# Mutating a nanobody against a Burkholderiaceae immunity protein

## The starting design and its pose

The starting design was a 115-residue nanobody modelled against Immunity protein 50 of a polymorphic toxin system from Burkholderiaceae. Every structure and outcome described here was predicted by a model, and none was measured in an experiment.

Target sequence: MRLTLEPLWRDYDGMLQLGFSMQGSGFAAEIDFYAYPESIETFGRSLYEFPLSSTDEVVFENGSNAPNAYSWLVLRAFVFDGVGHSALEVECQRNGTRLVSARSRFAVELEPATINRLGSELANWASSAGDESFVFDSGQR

Starting design: QLQLVESGGGLVQAGGSMRLSCAASRNVDLAVMGWHRQAPGKQRELVAKINSDYLDYADSVKGRFTISRDNTKNTVYLQMNSLKVEDTAVYYCAAQDRVTKEVYWGQGTQVTVSS

Modelled complex:
């Protein structure tokens, strides 16, 4: 699985416009979204502590699936079998005309240690203001 | 050499409406335009901003205020409805140039909401 955040723009108040990409299991999701770095850092720290239980779930949700929303991006880490096997799921939606609107949703099974590494790397990247591209490769198919 | 000119401020009764305008004095490639406000004794806070098709609003004004942009005039507007006494502040326009990334601020316009 590969996940990237590409800084496209930074507003004068520190909000980032980010190009998101995730690839895995023969599928891909790509969308841009706006977020303050602090929300990404918070998500990263939660992933670092994942899982806190055999039913744990950590969610990053940006935007909404409302028709007038700029974008919708959901990343969800979860335990799927009650014994600690885990996955990262992405769901995203871009609104627009029939030619430009799109949706993608898929999950990739990842070991908890891989999810924890994603979390620490996201938190570190976000705490340093997110000025460079973020690239994470799980080393898993 | 670039100036932001705010207009439309003044005194208004609670529950009333007011529209602010902010125009760039020259035609520039502006990436972000928006409104901020500063109440007495408080820090300046975001009210609304627009970057291309992306709109951002403070929670305290969602559903009451609307930002809009006239790209042919490099002008941003703030329509303020259902005004409250706590909306009383100096309102500042901000703009960020897409090429230079420089940020420009207006001198502000007073909005006073009376009960």

Residues are numbered sequentially along each chain, not by an antibody scheme, and belong to the binder unless marked as the target's.

The nanobody surrounded target Y12, a loop residue, with V32 from CDR1, H36 and W105 from the framework, and A94, Q96 and V103 from CDR3. Nearby, A31, Q96 and K101 lay against target W9. In CDR2, K49 formed salt bridges with target D11 and D13, while N51, D53 and Y54 together covered target M15, Y34 and Y70.

Each new design was made from the best one so far, called the parent, and compared with it.

## CDR2 against target Y34 and Y70

The first design combined N51→I and Y54→F. N51 had hydrogen-bonded to target D11 and Y34, and Y54 had rested against target M15, Y34 and Y70. The prediction for the pair suggested better binding, and this design became the parent.

I51 gave up the hydrogen bonds but stayed against target Y34, and F54 kept the tyrosine's partners. V32 and R98 took over from A31 on target W9, and R98 hydrogen-bonded to target Q17. Less polar side chains may suit this patch of rings and methionine, though neither mutation can be credited alone.

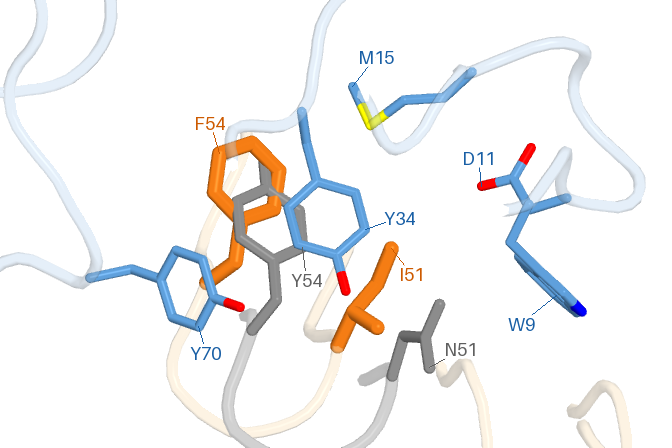
N51→I and Y54→F, with old side chains in gray, new ones in orange, and target W9, D11, M15, Y34 and Y70 in blue. Throughout, dashed lines are the polar contacts of just the one model drawn; the text follows the consensus of the predictions, so the two can differ.

## CDR1 and CDR2 around target D11, Y12 and D13

The next design paired G34→Y with K49→D. G34 had only grazed target Y12, while K49 had bridged target D11 and D13 and hydrogen-bonded to target Y36. Given these mutations, the design was expected to fall far short of the parent in binding.

The model could not place it reliably. An aspartate facing two target aspartates would probably be repelled, and a tyrosine might not fit where glycine had been.

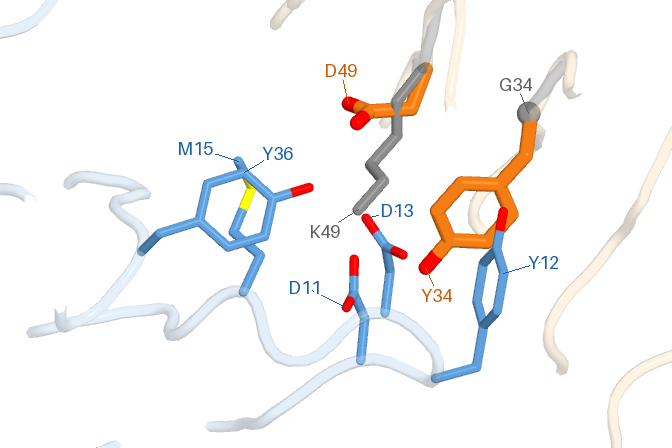
G34→Y and K49→D, laid onto the parent's pose beside target D11, Y12, D13, M15 and Y36.

G34→F was then tried with F54→R, replacing the glycine at the edge of target Y12 and the ring against target M15, Y34 and Y70. What the pair produced was much weaker predicted binding.

No dependable pose emerged. Bulk at position 34 could have crowded the target loop, and arginine would have brought a charge into a largely nonpolar patch.

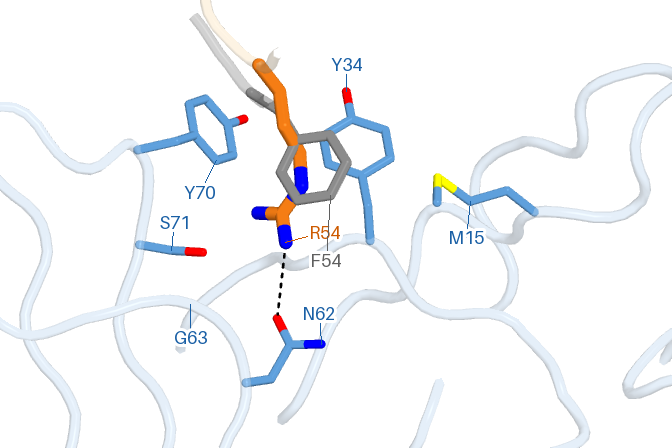
F54→R, shown with target M15, Y34, Y70 and nearby residues.

Another design joined G34→Q to D53→I. Both old residues had made only glancing contact, G34 with target Y12 and D53 with target Y70. For this design, the interface was predicted to bind far worse.

Its pose was uncertain, so no contacts explain the loss. A residue with little direct contact may still matter, by leaving space or supporting a loop's shape.

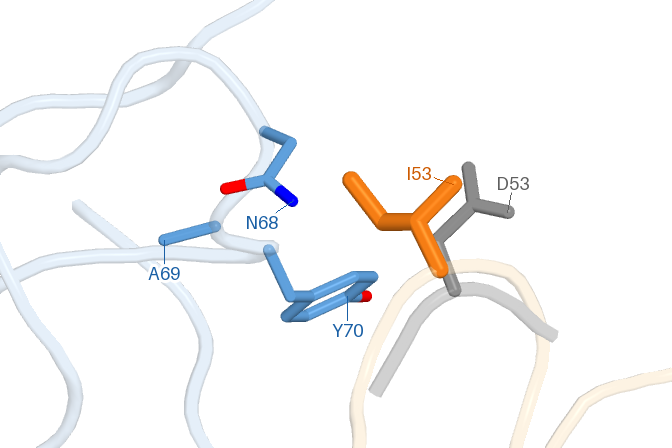
D53→I, laid onto the parent's pose near target N68, A69 and Y70.

V32→L was made alone, at a valine nestled among target W9, D11 and Y12. Under this mutation, the interface was expected to become much weaker.

The model found no convincing placement. Leucine is only one carbon larger, but it branches farther from the backbone, and that shape may have fitted poorly in this parent.

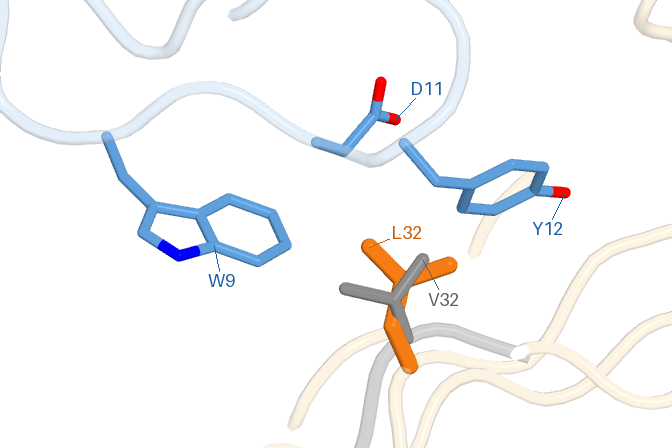
V32→L beside target W9, D11 and Y12.

G34→N came next, together with I51→N, which restored the starting residue there. G34 had brushed target Y12, and I51 had leaned on target Y34. The model said that the pair greatly weakened the interface.

The binding geometry was left unresolved. A side chain added at position 34, the loss of nonpolar surface at position 51, or both could have been responsible.

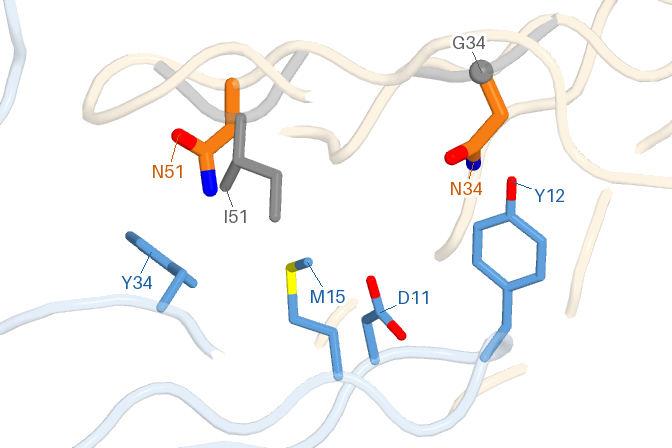
G34→N and I51→N, laid onto the parent's pose with target D11, Y12, M15 and Y34.

K49→I and D56→E changed the lysine that paired with target D11 and D13 and an aspartate that touched target M15. Modelling them suggested far poorer binding, and the parent was kept.

There was no trustworthy pose to inspect. Isoleucine would have left the target's two carboxylates without their positive partner, which seems the likelier cause, although the longer acid at position 56 was not tested separately.

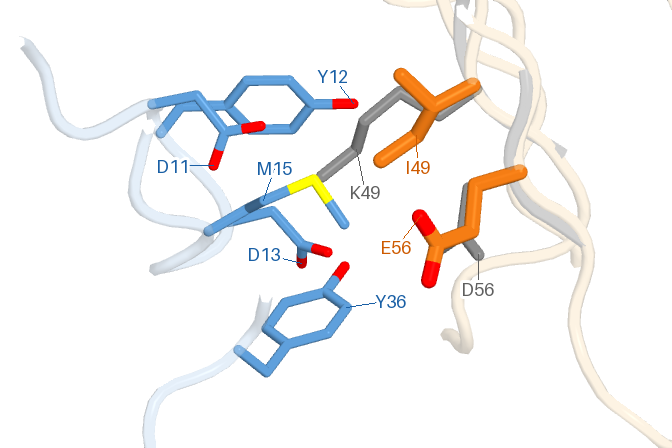
K49→I and D56→E, laid onto the parent's pose near target D11, Y12, D13, M15 and Y36.

## CDR2 beside target M15

D56→Y put an aromatic ring in place of the aspartate next to target M15. With this mutation, the design was expected to surpass the parent in binding, and Y56 was carried forward alongside I51 and F54.

Y56 kept the contact with target M15 and also reached target Y36, as did framework residue L46. A broad ring probably offered the methionine and tyrosine a better surface than a short, charged side chain had.

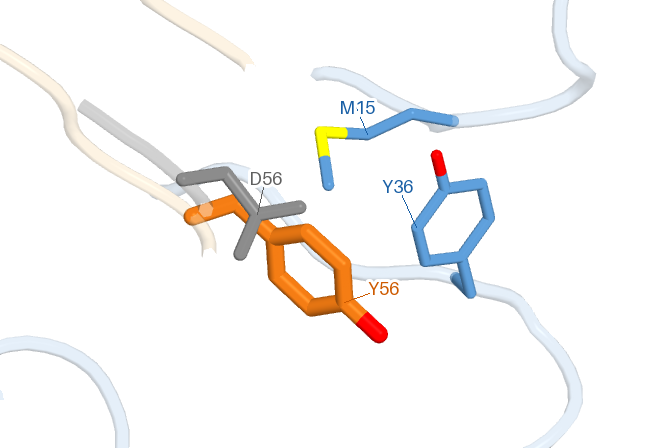
D56→Y with target M15 and Y36.

F54→A reduced the side chain lying against target M15, Y34 and Y70 to a methyl group. The result was weaker predicted binding, so F54 stayed.

A54 still touched target Y34 and Y70 but no longer reached target M15. Elsewhere, K49 met target Y12 and V32 lost target D11. The ring had probably filled space that alanine left empty.

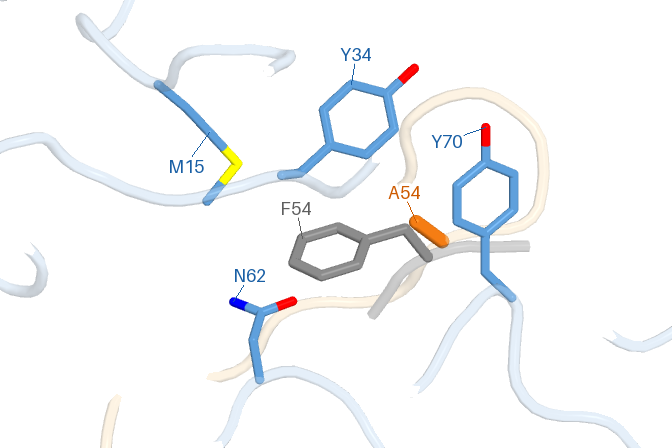
F54→A among target M15, Y34, N62 and Y70.

## CDR3 against target W9 and Y12

A94→M and R98→K were introduced together. A94 had touched target Y12, while R98 had lain against target W9 and hydrogen-bonded to target Q17 and Y34. For this design, the interface was computed to bind better, and both mutations passed into the parent.

M94 remained against target Y12, whereas K98 lost the hydrogen bonds and only skimmed target W9. Contacts formed between A31 and target W9, K49 and target M15, and I51 and target D11. Others disappeared, between V32 and target D11, L46 and target Y36, and W105 and target Y12. Methionine may have filled the space beside target Y12 more fully, but the contacts give no clear explanation, and neither mutation was isolated.

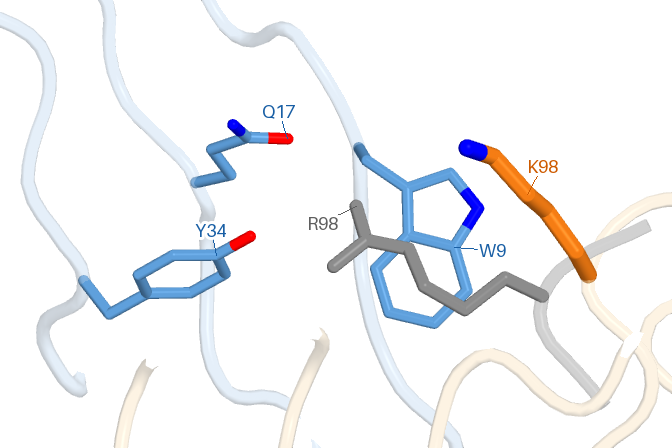
R98→K with target W9, Q17 and Y34.

## The surface from target D11 to Y70

I51→T placed a smaller, more polar residue where isoleucine had contacted target D11 and Y34. Under this mutation, the modelled interface became much weaker.

T51 retained only target Y34. The losses spread, as V32 parted from target Y12, D53 from target Y70 and K101 from target W9. Isoleucine's nonpolar bulk may therefore have helped to seat the whole binding face.

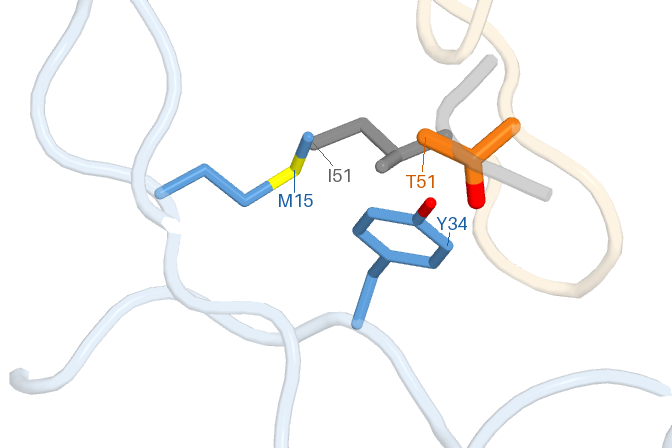
I51→T near target M15 and Y34, with the parent laid onto the new pose.

F54→V exchanged the ring that spanned target M15, Y34 and Y70 for a short, branched side chain. The model predicted that this greatly weakened the interface.

V54 reached only target Y70, although S52 gained a hydrogen bond to target Y34 and a contact with target Y70. Being hydrophobic was apparently not enough at position 54.

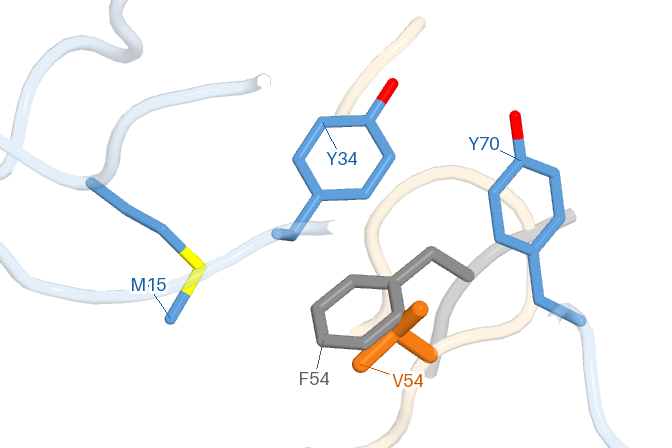
F54→V beside target M15, Y34 and Y70.

K49→R altered the residue that bridged target D11 and D13, touched target M15 and hydrogen-bonded to target Y36. The calculation suggested far poorer binding.

No reliable pose was found, even though the positive charge remained. The site may need lysine's compact ammonium group, with arginine's longer, flat end unable to meet the same partners.

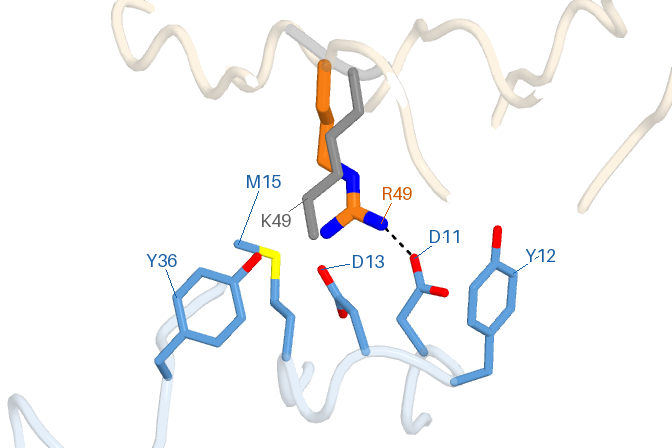
K49→R with target D11, Y12, D13, M15 and Y36.

K49→S put a small hydroxyl side chain in place of the same lysine, between target D11, D13, M15 and Y36. Given this mutation, the design was expected to trail the parent in binding by a wide margin.

It too could not be placed with confidence. Serine can form hydrogen bonds, but it presumably lacked both the reach and the charge to serve the target's aspartates.

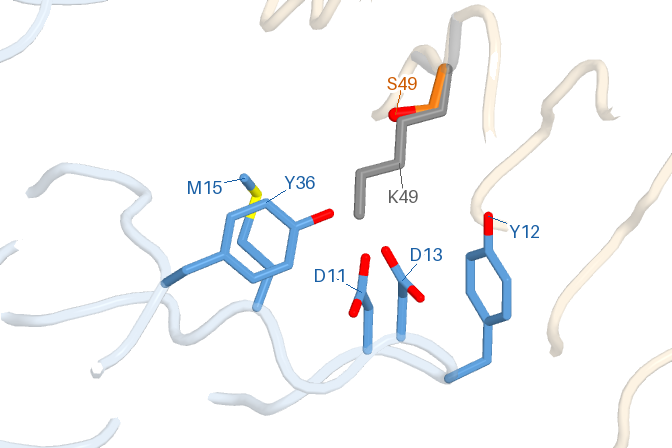
K49→S, laid onto the parent's pose among target D11, Y12, D13, M15 and Y36.

F54→I brought a larger aliphatic residue than valine to the ring's position against target M15, Y34 and Y70. What it produced was much weaker computed binding.

I54 touched both target tyrosines but missed target M15. I51 and K98 gained target W9 and S52 hydrogen-bonded to target Y34, while D53 lost target Y70 and K101 lost target W9. Alanine had cost less, albeit in an earlier parent, so branching next to the backbone may have added to the penalty of losing the ring.

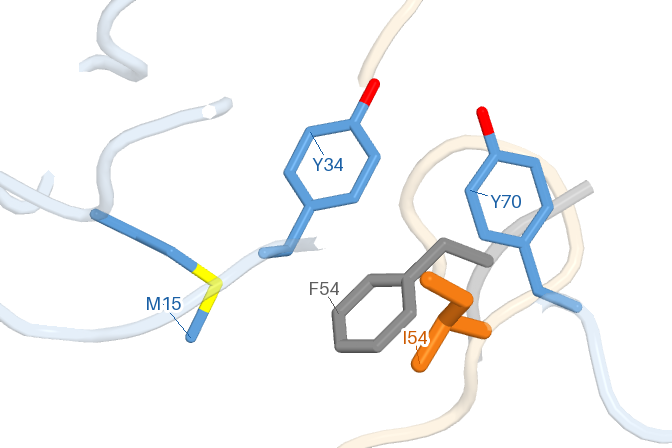
F54→I beside target M15, Y34 and Y70.

V32→L was then combined with F54→Y. V32 had contacted target W9 and Y12, and F54 had contacted target M15, Y34 and Y70. For this design, the interface was predicted to bind worse.

Y54 kept the ring's partners, while L32 held target Y12 and traded target W9 for target D11. I51 made the opposite trade, and K98 replaced K101 on target W9. Either leucine's shape or the added hydroxyl could have been unfavorable. The loss was milder than with V32→L alone in an earlier parent, suggesting that leucine's cost depended on its surroundings.

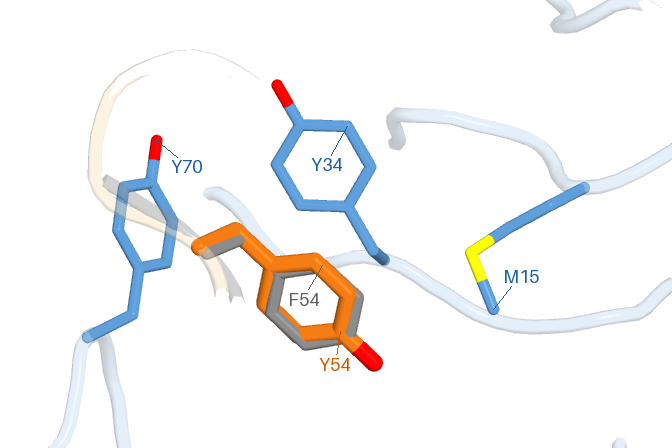
F54→Y with target M15, Y34 and Y70.

F54→W enlarged the ring lying against target M15, Y34 and Y70. Under this mutation, the interface was expected to become far weaker.

W54 touched the same residues and no contacts changed elsewhere, so the contacts do not account for the result. The larger indole may have fitted only with strain.

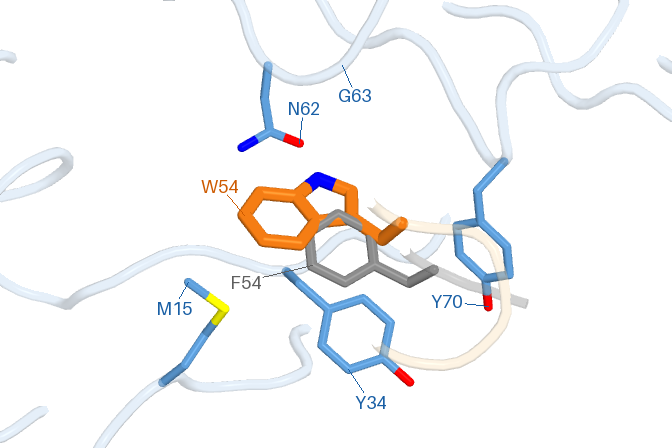
F54→W among target M15, Y34, N62, G63 and Y70.

I51→R introduced a long, positive side chain where isoleucine had met target D11 and Y34. The model said that this weakened the interface, and I51 was retained.

R51 lay against target W9 and hydrogen-bonded to target Q17 and Y34, but formed no salt bridge with target D11. Meanwhile, V32 and Q96 lost target W9, and K49 lost its hydrogen bond to target Y36. The new interactions probably did not repay those they displaced.

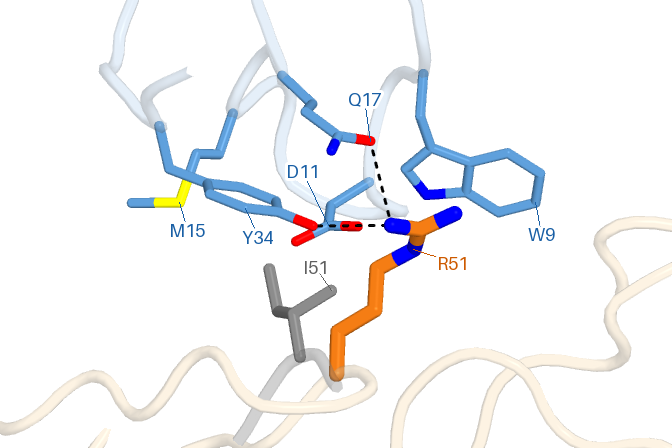
I51→R with target W9, D11, M15, Q17 and Y34.

## The whole interface

The best design overall carried N51→I, Y54→F, D56→Y, A94→M and R98→K. It was predicted to bind far better than the starting design, and its interface was modelled with confidence.

Final design: QLQLVESGGGLVQAGGSMRLSCAASRNVDLAVMGWHRQAPGKQRELVAKIISDFLYYADSVKGRFTISRDNTKNTVYLQMNSLKVEDTAVYYCMAQDKVTKEVYWGQGTQVTVSS

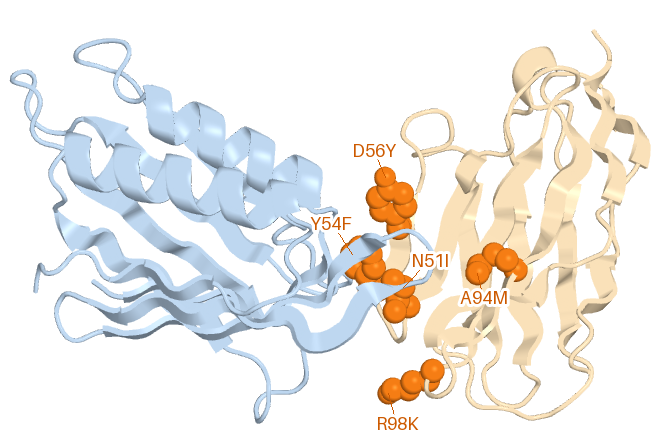
The final complex, with the target in pale blue, the binder in pale orange, and side chains that differ from the start as orange spheres.

The predictions favored a binder that enclosed target Y12 with V32, H36, M94, Q96 and V103, including hydrogen bonds from H36 and Q96, and covered target W9 with A31, V32, Q96 and K101. M94 and K98 were favored as a pair. Valine was preferred to leucine at position 32. Every design that replaced G34 fared far worse, so glycine looked the safest choice there, although each of those designs also carried a second mutation.

In CDR2, the predictions favored lysine at position 49 to meet target D11 and D13, with even arginine a poor substitute. Around it they favored largely nonpolar surfaces of the appropriate size: isoleucine at 51 against target Y34, phenylalanine at 54 across target M15, Y34 and Y70, and tyrosine at 56 against target M15 and Y36. They argued against replacing K49, putting polar or charged residues at 51, and either removing or enlarging the ring at 54.